Designing an antibody Fv against a Bacillaceae DUF2536 family protein

The target is a DUF2536 family protein from Bacillaceae: MLISSNTLKDKVEFFEANDLSTLEKQIAKKIDDNQAIMLEVHHVSHEVTIEPKTGKKVYSAVVHFKGVK

The starting Fv, numbered sequentially along each chain: VH: QVQLQESGPGLVKPSETLSLTCSVSGASISDAGSIWIRQPAGKGLEWIGRFFVGVEPKYNPSLRSRVTMSVDTSKNQFSLKLTSVTAADTAVYYCARTPPEQPNTNEYPYWGQGTLVTVSS VL: DIQMTQSPATLSASVGDRVSITCRASQSVILSLAWYQQKPGKAPKLLIYKADNLQSGVPSRFSGSGSGSEFTLTISSLQPDDFAIYYCQQTLLLPTTFGQGTKVEIK

Predicted starting complex, target first:
């Protein structure tokens, strides 16, 4: 789908996974999907937290996509 | 077959403006991203900026105050101006193009042959 | 800006050797990493995009691997045509940035 000037708004996507490799694959797929609609990555933030009940690491990210306009 | 060709003066005096043009054949500049990249002698590649027809250009912050990109769609050409040049601006300048099927990517399968610009008194 | 650092700076090898070049990013670039080959007097040629996808027309002896902040370009059996300078490029964020290059030369 081609995006005309002034028609596409920013997108913020949230990601979570139990290991870094899985998180990266999820984000990469969304980058590819959003490139097809003329969105590009503007900012990425990432965090690793410890799940209190299990003690396991949780890998999360927030990706801000902006229209190419 | 898509081809890109840089043109412009090879010698520019310090403090003057460097001006280059990229001529594109075999495809429309309206269908993909138009890119300028430079390479100083013996050094790596430095991205200068990206232009889409009808969209404000994006420039490398390190050069933004001195760089302007423009287009002439009737000639299928895009251009670079870099003001107030010094010896540090001596480099081979390349134009490049994104794939038309995903024009907003930052991978560049199409390049011109490059043109050397020397800044010297 | 994301800094890209390549190693080694120079690699001496013989025809038939398996060679590997490493690229490290100052922060994660996920899978957004490209590799280029440049011969003297020529423009860079795209080899690999998005970490491990082979560009059309590039010989299958070239392969890419890695993710996040560390990536590798591998040439499985070096040919005479492969002596060149290789650059990585992070393609995630503007300004897109390149490594300083790795020269592969005849031993």
């Amino acid at each position: 789908m081609l995006i005309s000037s002034n028609t596409l708004k920013d997108k913020v996507e949230f990601f979570e996974a139990n290991d870094l490799s899985t998180l990266e694959k999820q984000i990469a797929k969304k980058i590819d999907d959003n490139q097809a609609i003329m969105l590009e990555v503007h900012h990425v933030s990432h965090e690793v937290t410890i799940e209190p009940k299990t003690g396991k690491k949780v890998y999360s990210a927030v990706v801000h996509f902006k229209g190419v306009k | 077959q898509v081809q890109l060709q840089e043109s412009g003066p090879g010698l520019v005096k310090p403090s003057e403006t460097l001006s280059l043009t990229c001529s594109v054949s075999g495809a429309s500049i309206s269908d993909a991203g138009s890119i300028w990249i430079r390479q100083p002698a013996g050094k790596g590649l430095e991205w200068i900026g990206r232009f889409f027809v009808g969209v404000e250009p994006k420039y490398n912050p390190s050069l933004r105050s001195r760089v302007t990109m423009s287009v002439d769609t009737s000639k299928n050409q895009f251009s670079l101006k870099l003001t107030s040049v010094t010896a540090a601006d001596t480099a081979v300048y390349y134009c490049a193009r994104t794939p038309p099927e995903q024009p907003n990517t930052n991978e560049y399968p199409y390049w011109g042959q490059g043109t050397l610009v020397t800044v010297s008194s | 800006d994301i800094q890209m650092t390549q190693s080694p700076a120079t690699l001496s090898a013989s025809v038939g050797d398996r060679v590997s070049i490493t690229c490290r990013a100052s922060q994660s670039v996920i899978l957004s990493l490209a590799w280029y080959q440049q011969k003297p007097g020529k423009a860079p040629k795209l080899l690999i995009y998005k970490a491990d996808n082979l560009q059309s027309g590039v010989p299958s002896r070239f392969s890419g691997s890695g993710s996040g902040s560390e990536f590798t370009l591998t040439i499985s059996s070096l040919q005479p045509d492969d002596f060149a300078i290789y650059y990585c490029q992070q393609t995630l964020l503007l300004p897109t940035t390149f490594g300083q290059g790795t020269k592969v030369e005849i031993k």

Every structure and binding outcome here comes from computed predictions, not from measurement.

1. Does VH N104Q + VL K50Y push predicted affinity up or down? Result: Down, sharply. In the starting design, VH Asn104 hydrogen-bonds to the backbone of target Leu39, while VL Lys50 forms a salt bridge with target Asp32. The variant has no reliable pose. Glutamine may overreach the backbone and tyrosine lacks the positive charge, but their effects cannot be separated.

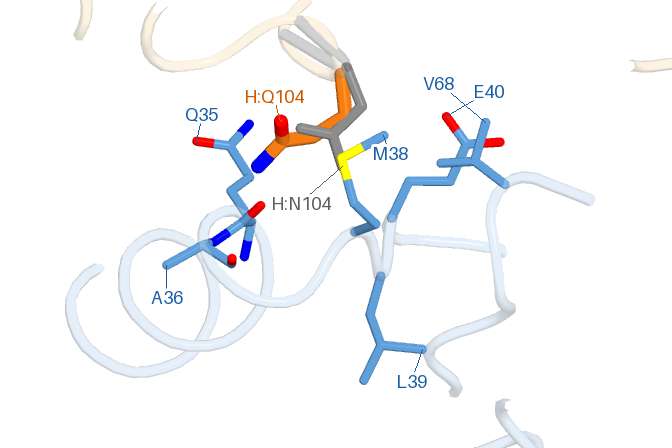
VH N104Q is overlaid on the earlier pose, with the old side chain gray, the new one orange, and target residues including Gln35, Met38 and Leu39 blue. Each close-up shows one of several predicted models, with close polar atoms joined by dashes; some don't hold up in repeat predictions, and the text doesn't count them.

2. What is the expected binding outcome of VH N104F + VL L31N + VL L92V? Result: Probably much weaker binding. The original residues touch target Met38, Ala28 and Val41, respectively, and the variant cannot be placed with confidence. Losing the asparagine's hydrogen bond and both leucines' nonpolar bulk may weaken several parts of the interface together.

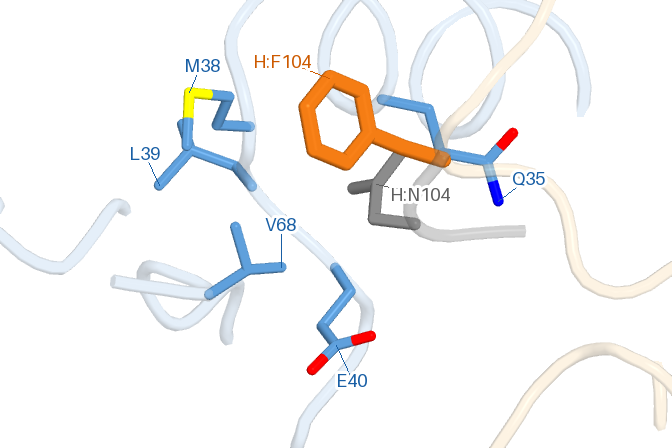
VH N104F is shown near target Gln35, Met38, Leu39 and Val68.

3. Is VL I30Y tolerated without loss of predicted affinity? Result: No, a great deal is lost. VL Ile30, in CDR-L1, rests against Glu24, Ile27 and Ala28 on a target helix. No dependable pose emerges with tyrosine, suggesting that the otherwise unchanged Fv does not readily accommodate the larger ring.

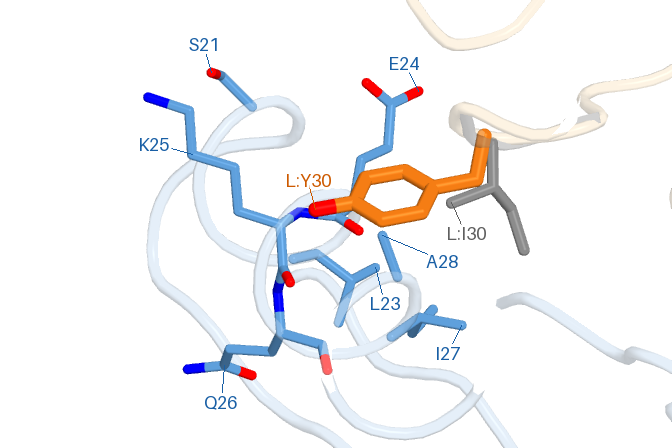
VL I30Y is overlaid on the earlier pose beside target Glu24, Ile27 and Ala28.

4. Would you expect VH N104L + VL S28T + VL I30Y to move affinity up or down? Result: Up, in the prediction, and this becomes the working design. The pose shifts. VL Tyr30 still meets target Glu24 and Ile27, but also reaches strand residues Val44 and His46, hydrogen-bonding to the histidine. VL Thr28 touches target His46 too, while VH Leu104 keeps only the contact with target Met38. Since the tyrosine fares badly alone, its value apparently depends on one or both companion swaps.

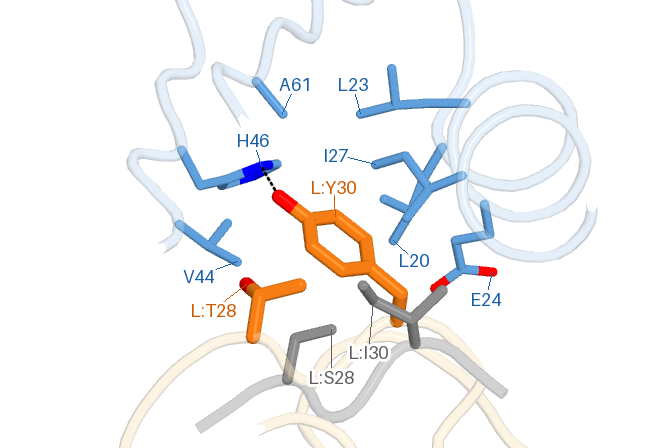
VL I30Y + VL S28T are shown with target Glu24, Ile27, Val44 and His46.

5. What is VH L104S expected to do to binding? Result: Probably very little, so leucine stays. Serine at this CDR-H3 position keeps the contact with target Met38 and adds hydrogen bonds to the backbone of target Gln35 and Leu39. Other VH contacts appear, while VL Tyr30 loses its packing against target His46. The gains may simply offset the lost nonpolar surface.

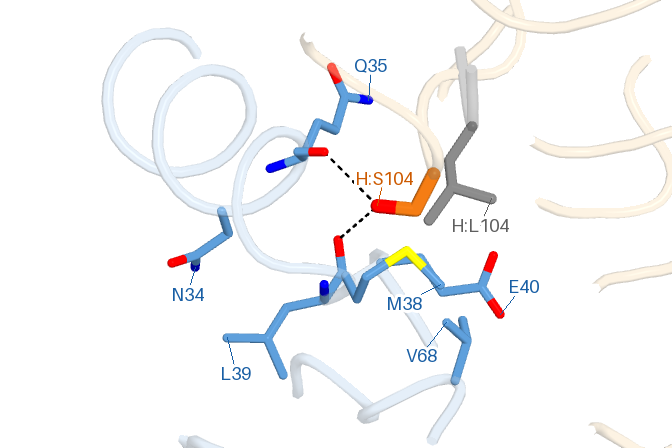
VH L104S appears beside target Gln35, Met38 and Leu39.

6. Can the working design take VH V55D without losing predicted affinity? Result: No, the loss is large. VH Val55, in CDR-H2, lies against target Val68, and the aspartate variant has no trustworthy pose. Pressing a charged group onto that nonpolar side chain probably strips away its water with little in return.

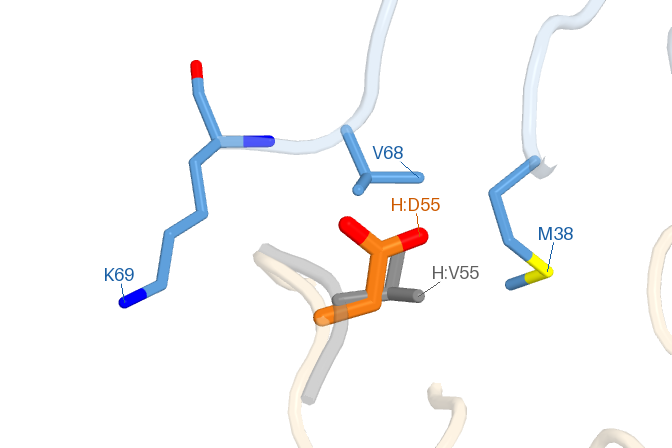
VH V55D is overlaid on the earlier pose near target Met38, Val68 and Lys69.

7. Does VH E56D raise or lower predicted affinity? Result: Neither, it seems, and the swap is not kept. Both glutamate and aspartate only graze target Lys69. Shortening a peripheral side chain while preserving its charge appears to matter little.

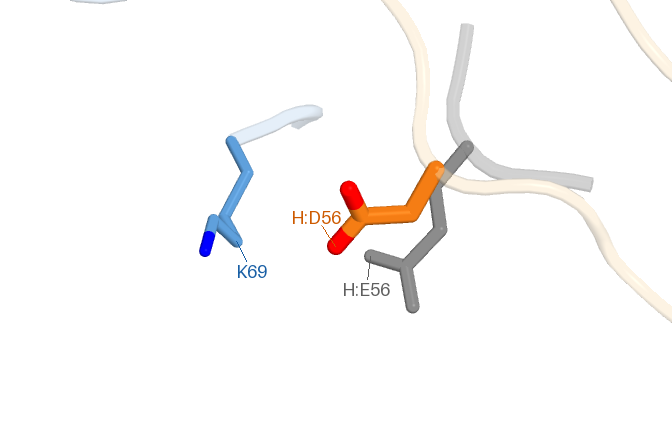
VH E56D is shown with target Lys69.

8. What binding outcome is predicted for VH R50P? Result: Probably greatly diminished binding. VH Arg50, in CDR-H2, forms a salt bridge with Glu40 on a target strand. With proline, the placement of the Fv becomes uncertain. Proline cannot supply that charge pair and may also distort the local backbone.

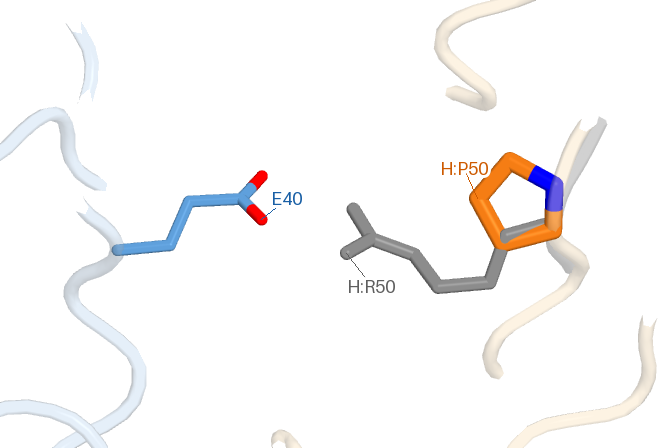
VH R50P is overlaid on the earlier pose opposite target Glu40.

9. Is VH L104F + VH T105Q tolerated with modelled affinity intact? Result: No, it falls steeply. VH Phe104 touches target Gln35 and Val68 as well as Met38, the leucine's partner. VH Gln105 hydrogen-bonds to target Asp32, where threonine only brushes target Gln35. These added contacts do not explain the loss.

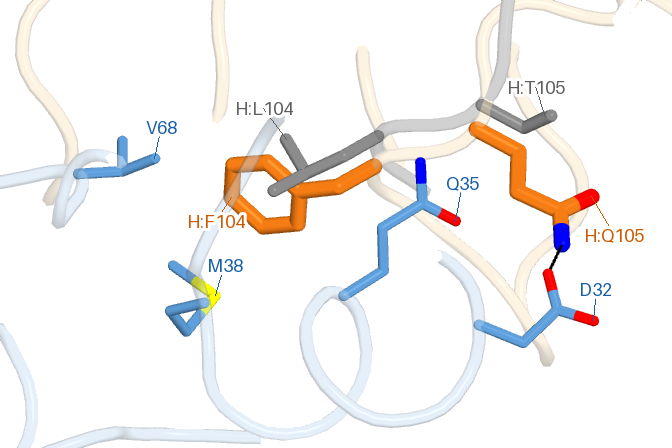
VH L104F + VH T105Q are shown with target Asp32, Gln35, Met38 and Val68.

10. Which way does VH R50Q push predicted affinity? Result: Down, by a wide margin. No convincing pose is found. Glutamine is polar and much easier on a backbone than proline, so the likeliest cause shared by the two swaps is the missing salt bridge to target Glu40.

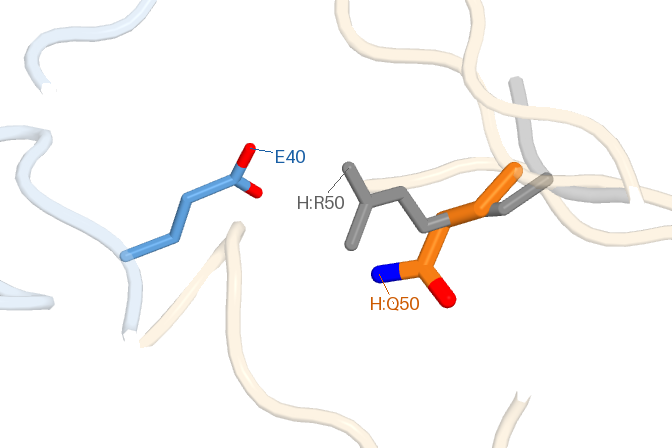
VH R50Q appears beside target Glu40.

11. What is the expected effect of VH R50W + VH L104N on binding? Result: Probably a severe weakening. Tryptophan puts a bulky neutral ring in place of the charge facing target Glu40, and the starting asparagine returns in place of the leucine on target Met38. The pose is unresolved. Earlier single swaps make the arginine's removal the main suspect, though the reversion may contribute.

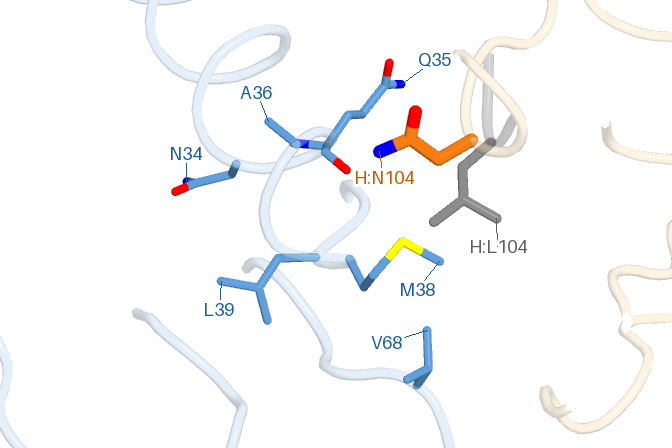
VH L104N is overlaid on the earlier pose near target Gln35, Met38 and Leu39.

12. Does predicted affinity hold up under VH Q102R + VL L92I? Result: No, it drops heavily. VH position 102 stays at the fringe near target Gln35. VL Ile92, in CDR-L3, keeps the leucine's contact with target Val41 and adds target Ile31. Nothing in these contacts accounts for the drop.

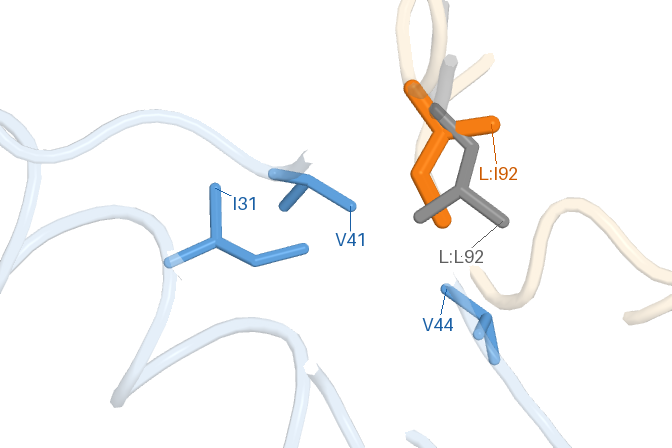
VL L92I is shown with target Ile31, Val41 and Val44.

13. Do you think VH T105A + VL Y30R sends affinity up or down? Result: Far down, according to the prediction. VH Thr105 scarcely reaches the target, whereas VL Tyr30 spans its helix and strand. The variant lacks a reliable pose, plausibly because flexible, charged arginine cannot replace a ring against target Ile27 and Val44, although neither swap is tested alone.

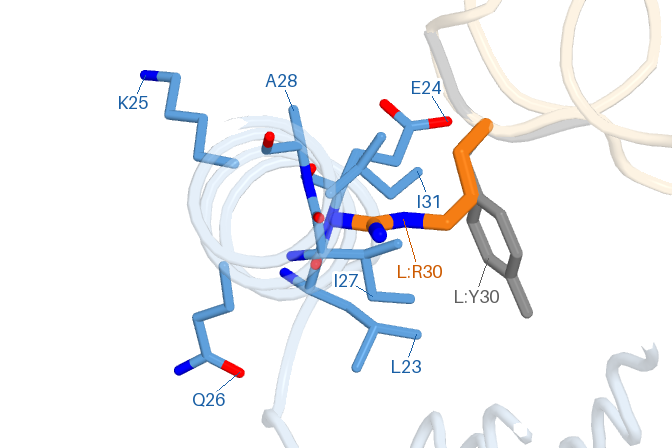
VL Y30R is overlaid on the earlier pose beside target Glu24, Ile27 and Ala28.

14. What is the expected binding outcome of VL S32K + VL L93I? Result: Probably improved binding, and both swaps join the working design. Where serine only skims target Ile31, VL Lys32 lies against it and forms a salt bridge with target Asp32. VL Ile93 retains target Val41 and adds His42. Lysine's long aliphatic stem and charged tip seem well suited to this stretch of helix, but the gain belongs to the pair of swaps.

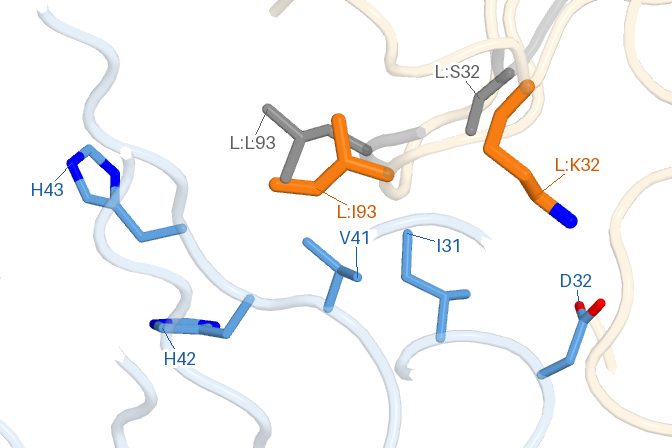
VL S32K + VL L93I are shown with target Ile31, Asp32, Val41 and His42.

15. Is VH N106L tolerated without loss of predicted affinity? Result: Yes, and it even improves, so the swap enters the working design. Neither residue at this CDR-H3 position makes a consistent contact with the target, leaving the gain unexplained. An indirect effect on the loop's shape is one possibility.

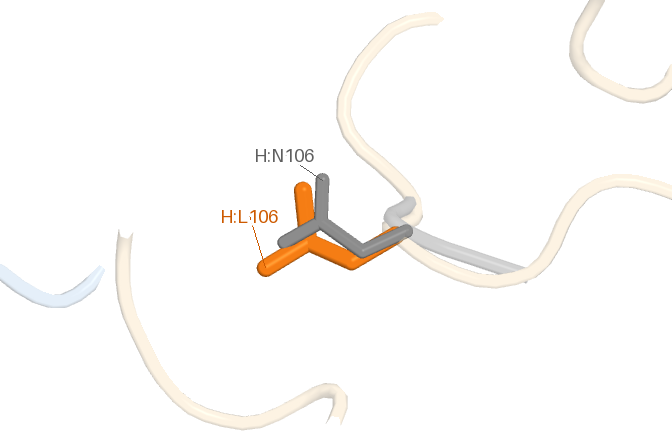
VH N106L is shown with no target residue close enough to draw.

16. Does VH R50K + VL Y30K move computed affinity up or down? Result: Down, a long way. The variant cannot be positioned reliably. The VH swap preserves the positive charge that pairs with target Glu40, while the VL swap removes the ring and hydroxyl that engage target Ile27, Val44 and His46. The latter is the bigger chemical change, but either could be responsible.

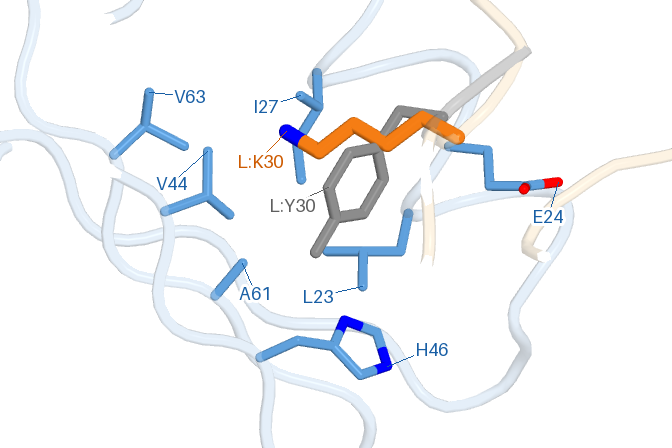
VL Y30K is overlaid on the earlier pose near target Glu24, Ile27, Val44 and His46.

17. How is binding expected to respond to VH R50K + VH G54D? Result: It is probably unchanged, and neither swap is kept. VH Lys50 maintains the salt bridge to target Glu40, and VH Asp54, like glycine, hardly reaches target Lys69. Positive charge therefore seems to be what VH position 50 needs, which points to VL Y30K as the likelier problem in design 16.

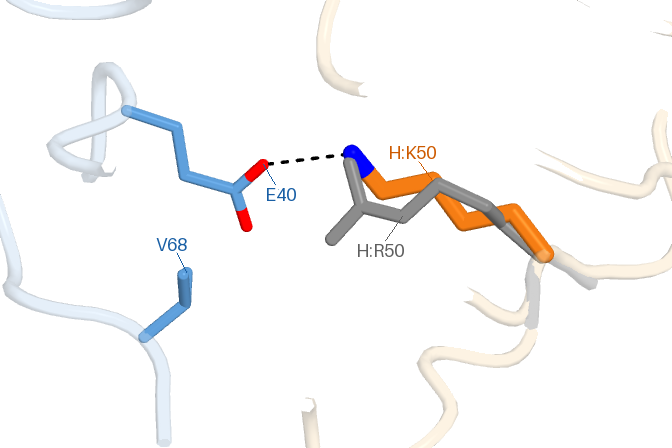
VH R50K appears with target Glu40 and Val68.

18. Can VH G54N + VL L31I + VL I93S be made without losing predicted affinity? Result: No, the cost is large. VH Gly54 is peripheral, but VL Leu31 leans on target Glu24, and VL Ile93 covers target Val41 and His42. No dependable pose remains. Serine may be too small and polar for that strand patch, though the other swaps could share the blame.

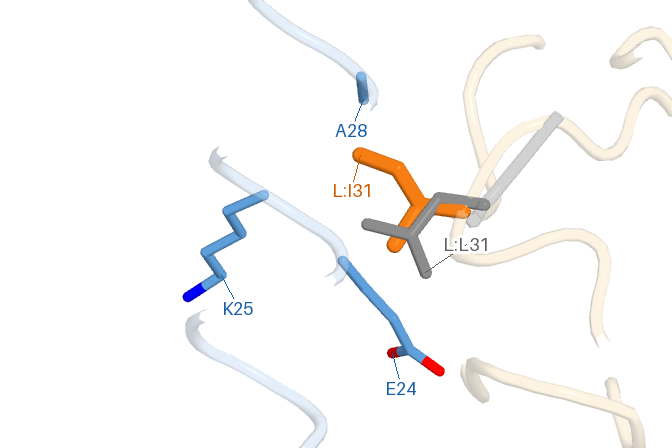
VL L31I is shown near target Glu24, Lys25 and Ala28.

The best overall is design 15, which carries VH N104L + VH N106L + VL S28T + VL I30Y + VL S32K + VL L93I. Its interface is modelled with confidence, and it is predicted to bind far better than the starting Fv.

Its sequence is: VH: QVQLQESGPGLVKPSETLSLTCSVSGASISDAGSIWIRQPAGKGLEWIGRFFVGVEPKYNPSLRSRVTMSVDTSKNQFSLKLTSVTAADTAVYYCARTPPEQPLTLEYPYWGQGTLVTVSS VL: DIQMTQSPATLSASVGDRVSITCRASQTVYLKLAWYQQKPGKAPKLLIYKADNLQSGVPSRFSGSGSGSEFTLTISSLQPDDFAIYYCQQTLILPTTFGQGTKVEIK

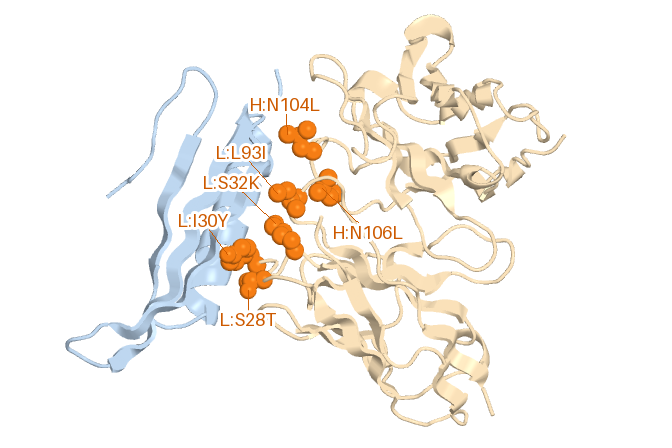
The whole final complex is shown with the target pale blue, the Fv pale orange, and side chains that differ from the start as orange spheres.

What does this target want from a binder? The predictions favor positive charges facing its Glu40 and Asp32: arginine or possibly lysine at VH 50 for the former, and lysines at VL 32 and VL 50 for the latter. They favor tyrosine at VL 30, reaching from target Glu24 and Ile27 to Val44 and His46, with the caveat that it succeeds alongside VL Thr28 and VH Leu104 and fails as a lone swap.

Aliphatic side chains carry much of the remaining modelled interface, with VL Leu92 and Ile93 on target Val41 and VH Val55 on target Val68. VH Leu104 joins VH Phe52 on target Met38, though a backbone-binding serine at VH 104 does about as well where tried. Leucine is also favored at VH 106, without steady contact.

The predictions argue against a neutral residue at VH 50 or aspartate at VH 55. On weaker evidence, from combined swaps only, they also discourage positive residues at VL 30, phenylalanine at VH 104 and serine at VL 93.